Mutating a nanobody against an AtuA-like ferredoxin-fold domain-containing protein

The target is an AtuA-like ferredoxin-fold domain-containing protein.

Target sequence: MRKVLLREIAHSRSGDKGDTSNVGVVPYDEKNYELIKEQVTVGRVRELFGELVQGEITRFEFDGLKAINFVMKNALSGGVSRSLNLDTHGKSWSNLILRLEIEIP

Starting nanobody, numbered sequentially along the chain: QVQLQESGGGLVQPGGSLRLSCAASGFTDDLYYLSWVRQAPGEGREWVSYISWSGGTTYYADSVKGRFTIARDNVKNTLYLLMDSLKSDDTAVYYCARIRIALLMGNIDDAVDVWGQGTQVTVSS

Predicted starting complex, target first:
Amino acid sequence: MRKVLLREIAHSRSGDKGDTSNVGVVPYDEKNYELIKEQVTVGRVRELFGELVQGEITRFEFDGLKAINFVMKNALSGGVSRSLNLDTHGKSWSNLILRLEIEIP
Amino acid sequence: QVQLQESGGGLVQPGGSLRLSCAASGFTDDLYYLSWVRQAPGEGREWVSYISWSGGTTYYADSVKGRFTIARDNVKNTLYLLMDSLKSDDTAVYYCARIRIALLMGNIDDAVDVWGQGTQVTVSS
Repeated sequence: MRKVLLREIAHSRSGDKGDTSNVGVVPYDEKNYELIKEQVTVGRVRELFGELVQGEITRFEFDGLKAINFVMKNALSGGVSRSLNLDTHGKSWSNLILRLEIEIP
Repeated sequence: QVQLQESGGGLVQPGGSLRLSCAASGFTDDLYYLSWVRQAPGEGREWVSYISWSGGTTYYADSVKGRFTIARDNVKNTLYLLMDSLKSDDTAVYYCARIRIALLMGNIDDAVDVWGQGTQVTVSS
């Protein structure tokens, strides 16, 4: 097993709607979809995002798209904005999640 | 400006075949899926098939698997749905739709940012 960053095996996109944000992860190669589902968990996302997400984090699995999606309640777009944010409404969510380390065979 | 325009619908007998086309214009370099959605009279929308921007990911509803084939021509920027072994249950308006991952909020229906106008497919003796 070797460690890679999620960005090496997946795309990510994010967006906001009110105090709710989402971040989606789509593997470049669908063979990695199950591995990504196993390792990109709510717990790891919660740990990574920390205080920026005050509310619930729920993962949705869209197997027909080979995509997972995290919906984050009370996500502090203002918190990201208060850091003189170069990200407009959740752009940093995708950049952050793509830094997760993933173990691949 | 993104636009989707369907064609190729019509009346066909059971067991017959049709090819639907969706001409796409104004697309940008964003992560998206192109899809076919159908709606029979008095019913909700049913997702039929998806294909990713690269063509590397495809999905078919169980109701059409093995009978329908989605394809994309990147040169002509055209999406196709090849429908074989058509049944009366396939009668519907067929829509081309673009799905963007950035718009997912736990619900794929809300992630469509562009719909086509629809094309009628009728399978009848």

All structures here, and every gain, loss or tie in binding, are computed predictions rather than measurements.

1. Q: Binder D30, in CDR1, forms a salt bridge with target R13. What does D30G do?

A: Predicted binding is far weaker, and the starting design stays. The mutant cannot be placed reliably on the target, probably because R13 loses its acidic partner.

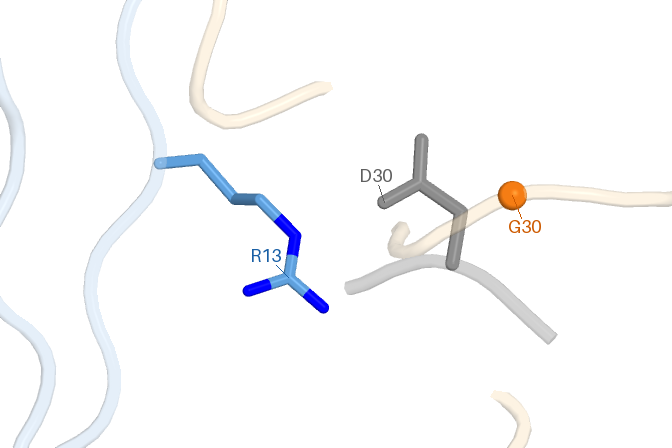
D30G beside target R13, with the old side chain in gray, the new one in orange and target residues in blue. Here and below, any dashes link polar atoms that lie close in one sampled model; some don't hold up in repeat predictions, and the text doesn't count them.

2. Q: What if the same aspartate, paired with target R13, becomes proline in D30P?

A: This mutant ranks far lower and is dropped. Its binding position is also uncertain. Flexible glycine and rigid proline fare alike, which points to the lost charge as the cause.

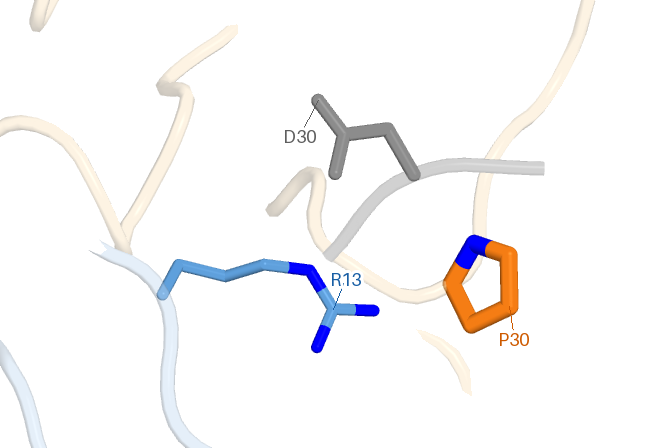
D30P and target R13, with the mutant laid onto the earlier design's pose.

3. Q: Binder W53, in CDR2, rests against target H11. How does W53S fare?

A: Much weaker binding is predicted, so W53 stays. No convincing complex emerges. Serine likely cannot replace the broad ring that covers H11 in the starting arrangement.

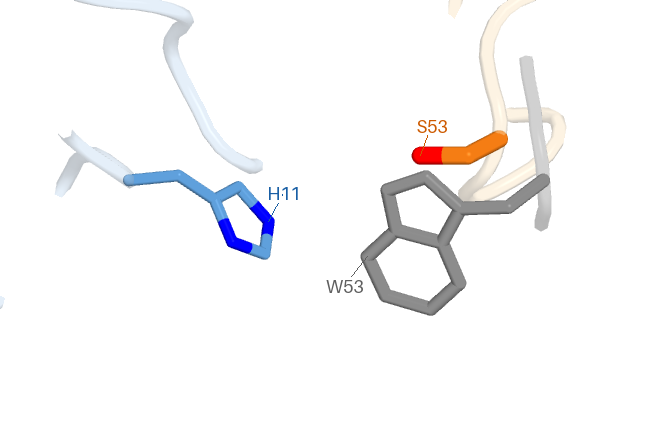
W53S next to target H11.

4. Q: Binder D30 pairs with target R13. In CDR3, R100 has no consistent contact, while L104 touches target F62 and N69 and makes a backbone hydrogen bond to N22. What happens with D30P, R100D and L104W together?

A: The triple mutant ranks higher and becomes the best design so far. The binder shifts: P30 meets target H11, and both D100 and D29 form salt bridges with target R13. W104 lies along target F60, E61 and F62, hydrogen bonds to the E61 backbone and makes a backbone hydrogen bond to N69. Among other changes, binder W53 leaves target H11. The new salt bridges plausibly make D30 dispensable, but this comparison cannot credit any single mutation.

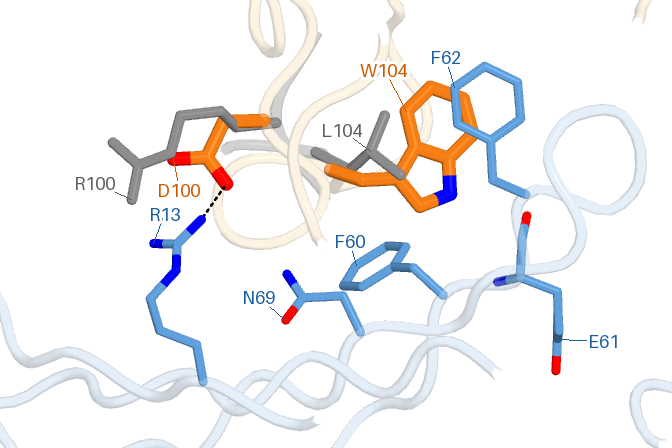
L104W and R100D with target R13, F60, E61, F62 and N69, the old binder laid onto the new pose.

5. Q: Binder P30 now sits against target H11. What comes of reversing it with P30D?

A: Predicted binding weakens, so proline is kept. The aspartate only grazes target H11 and does not regain its salt bridge, while binder L31 loses target G24 and V26. With the arginine paired elsewhere, proline seems more useful, perhaps because it holds CDR1 in shape. A mutation's effect can depend on the rest of the design.

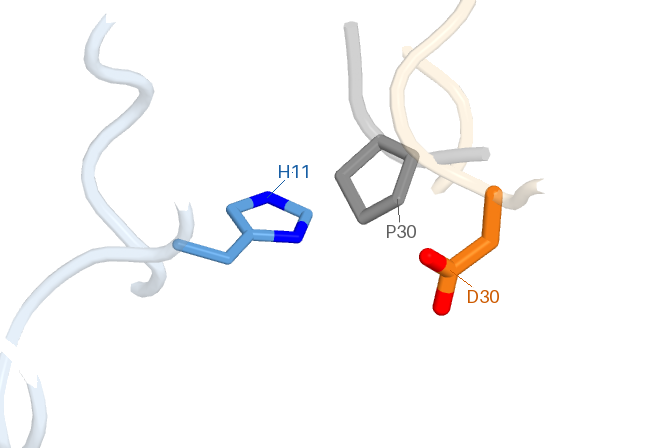
P30D next to target H11.

6. Q: Binder D100 makes a salt bridge with target R13. How does D100Y compare?

A: It ranks lower, and D100 remains. Tyrosine makes only a glancing contact with target R13, although binder P30 now reaches that residue. A neutral ring appears to be a poor substitute for a complementary charge.

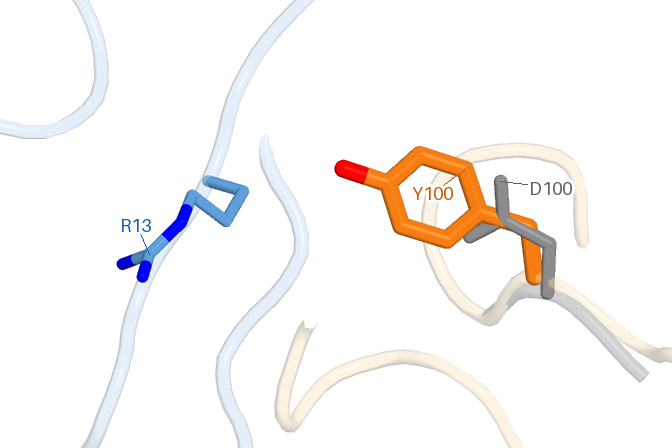
D100Y beside target R13.

7. Q: Binder T58, in CDR2, has no lasting contact with the target. What does T58P change?

A: Predicted binding is about the same, and the mutation is not adopted. Proline makes no lasting contact either, which probably explains the tie despite a few altered contacts elsewhere.

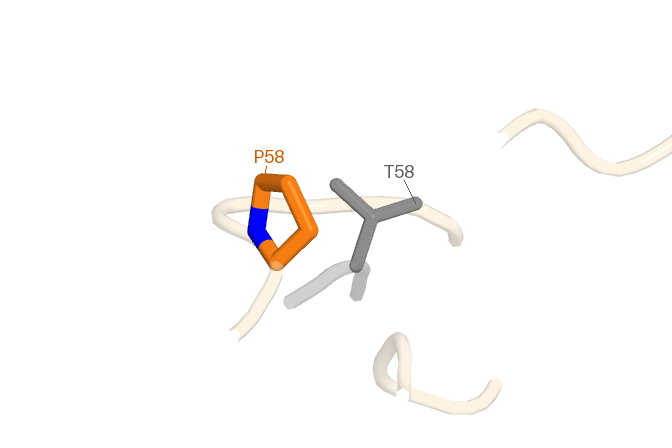
T58P, with no target residue near enough to draw.

8. Q: Binder A102, in CDR3, makes a backbone hydrogen bond to target N69. What is the effect of A102V?

A: Predicted binding is stronger, making this the best design so far. V102 keeps that bond, adds a backbone hydrogen bond to target N22 and presses against R13, though binder I101 loses target L65. The branched side chain may fill space beside the arginine and favor an extended backbone suited to bonding with the target's strands.

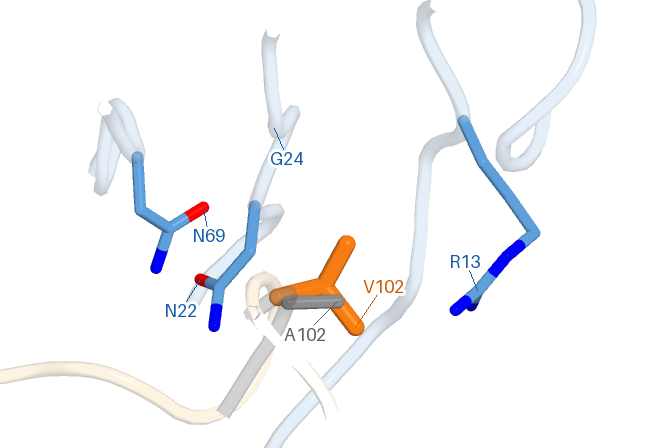
A102V among target R13, N22, G24 and N69.

9. Q: Binder G56, in CDR2, just brushes target E30. Where does G56T rank?

A: It ranks about level with the best design so far, which stays. Threonine hardly engages target E30 either, suggesting a peripheral position. Binder L103 and D110 pick up contacts with target K17, to no evident benefit.

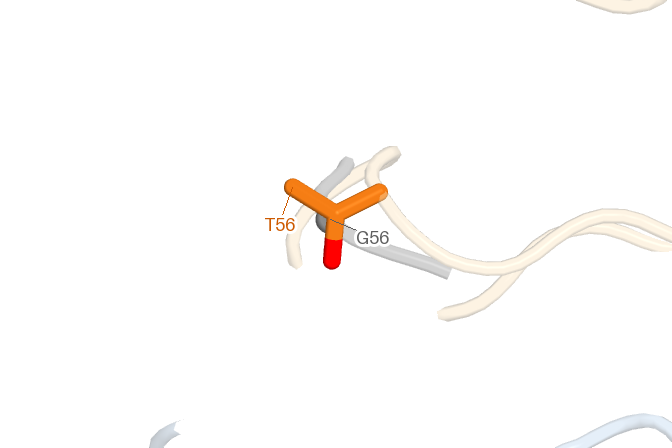
G56T, with no target residue within drawing range.

10. Q: Binder Y33, in CDR1, lies against target V26 and L65 and hydrogen bonds to the L65 backbone. What follows from Y33W?

A: The mutant ranks far lower and is set aside. Tryptophan still touches target L65 but loses V26 and the hydrogen bond, and binder V102 loses its bond to target N69. The larger ring may fit poorly and disturb the neighboring CDR3.

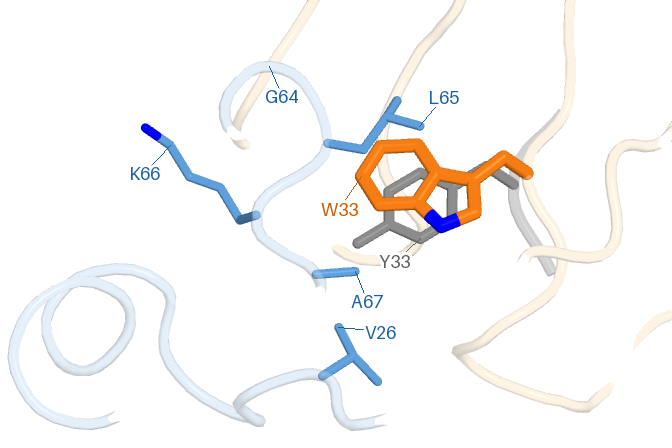
Y33W with target V26, G64, L65, K66 and A67.

11. Q: Binder L31, in CDR1, nestles among target H11, S12, R13, G24 and V26. What does L31E do?

A: Binding is predicted to be far weaker, so leucine stays. Glutamate hydrogen bonds to target H11 and touches R13, but gives up S12, G24 and V26. Despite the nearby arginine, this spot seems to need a nonpolar side chain, and burying a charge is generally costly.

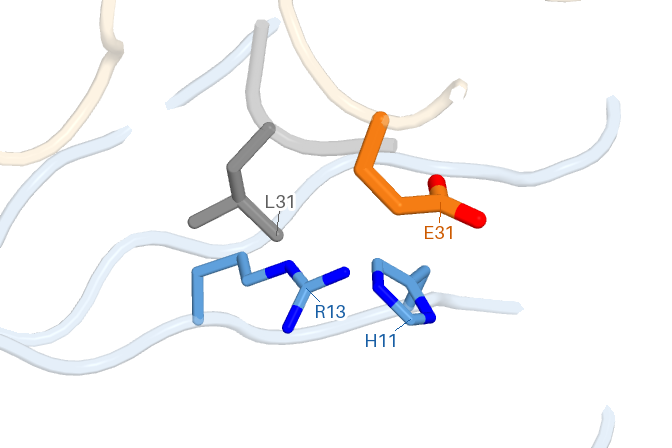
L31E with target H11 and R13, the old binder laid onto the new pose.

12. Q: Binder G106, in CDR3, makes only faint contact with target F60. How does G106L fare?

A: It ranks far lower, and glycine is retained. With no reliable placement, there are no new contacts to explain why. Leucine may lack room, or the loop may need a backbone shape that glycine adopts most easily.

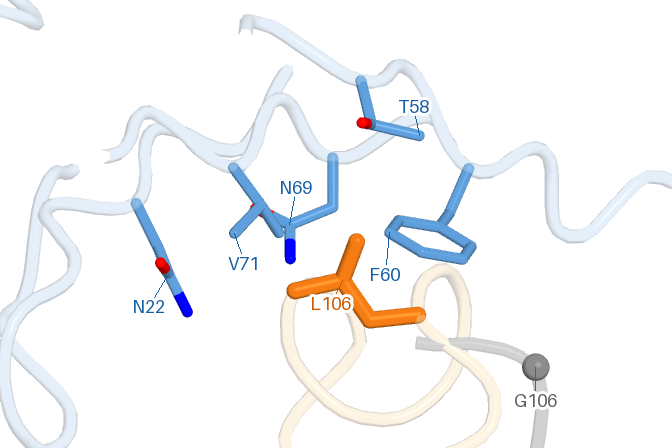
G106L laid onto the earlier design's pose, with target N22, T58, F60, N69 and V71.

13. Q: Binder V102 contacts target R13, N22 and N69; binder W104 contacts target F60, E61, F62 and N69; and binder M105 contacts target F60 and V71. What do V102G, W104L and M105G do together?

A: Predicted binding is much weaker, and none is carried forward. Both glycines merely skim the target. L104 touches target F62, L65 and N69 but lacks the hydrogen bonds of W104. Lost packing and a floppier CDR3 are likely causes, though the share of each mutation is unknown.

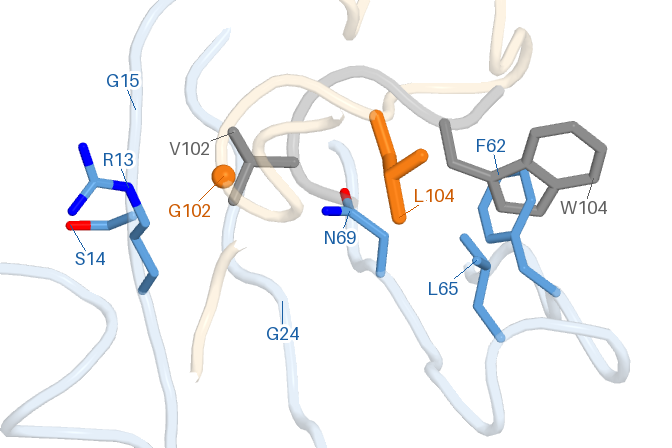
W104L and V102G with target R13, S14, G15, G24, F62, L65 and N69.

14. Q: Binder Y33 touches target V26 and L65 and hydrogen bonds to the L65 backbone. What happens with Y33F?

A: This mutant ranks higher and is now the best design so far. Phenylalanine keeps both nonpolar contacts without the hydrogen bond. Binder Y50, S52 and I101 gain contacts with target G64, L65 and F62, respectively. The hydroxyl's bond perhaps did not repay the cost of removing it from water, and its absence may let nearby residues settle closer.

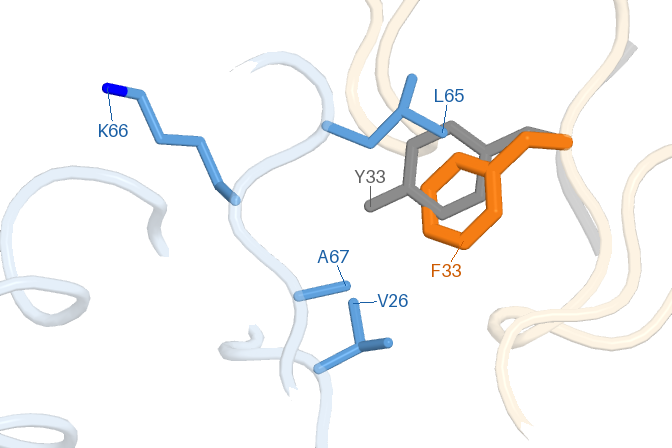
Y33F with target V26, L65, K66 and A67.

15. Q: Binder F33 rests on target V26 and L65. How does F33H compare?

A: Weaker binding is predicted, so F33 stays. Histidine, smaller and more polar, keeps target L65 but loses V26, as tryptophan did. Together, the variants suggest that a nonpolar six-membered ring fits best.

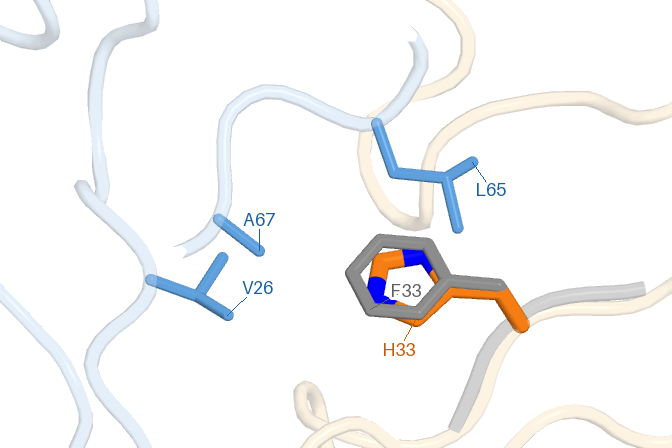
F33H with target V26, L65 and A67.

16. Q: Binder S52, in CDR2, hydrogen bonds to target E30 and touches L65. What is the effect of S52D?

A: The mutant ranks lower, and serine is kept. Aspartate holds no steady contact, while binder S54 loses its hydrogen bond to target E30 and binder T57 leaves target K66. Repulsion between the two acids probably pushes CDR2 away.

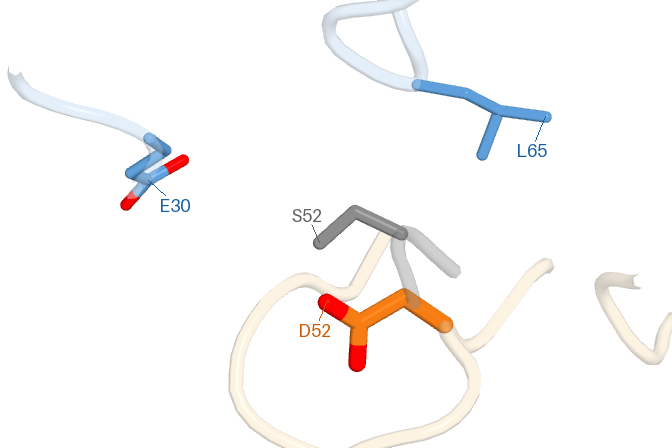
S52D with target E30 and L65.

The overall best design is mutant 14, which carries D30P, Y33F, R100D, A102V and L104W. It ranks far higher than the start, and its interface is predicted with confidence.

Final sequence: QVQLQESGGGLVQPGGSLRLSCAASGFTDPLYFLSWVRQAPGEGREWVSYISWSGGTTYYADSVKGRFTIARDNVKNTLYLLMDSLKSDDTAVYYCARIDIVLWMGNIDDAVDVWGQGTQVTVSS

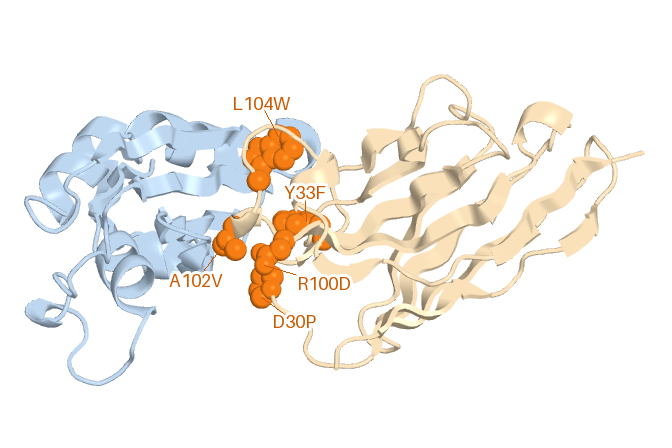
The final complex, with the target in pale blue, the binder in pale orange and side chains that differ from the start as orange spheres.

What does this target want from a binder? The predictions favor an acidic partner for target R13, supplied in the final design by binder D29 and D100. With those in place, they prefer proline at binder position 30, against target H11. Binder W53 also meets H11 in the final complex, although it is tested only in the starting design.

They also favor nonpolar side chains of matching size: binder L31 across target H11, G24 and V26, binder F33 against target V26 and L65, and binder V102 beside target R13. The CDR3 backbone hydrogen bonds to target N22 and N69, while bulky binder W104 and M105 cover target F60, F62 and V71, although neither is tested alone. Near target E30, small hydrogen bond donors appear to suit, as in binder S52, S54 and T57.

The predictions argue against leaving target R13 without an acid, placing an acid at binder position 31 or 52, using tryptophan or histidine at 33, trimming 102, 104 and 105 together, or replacing G106 with a bulky residue such as leucine.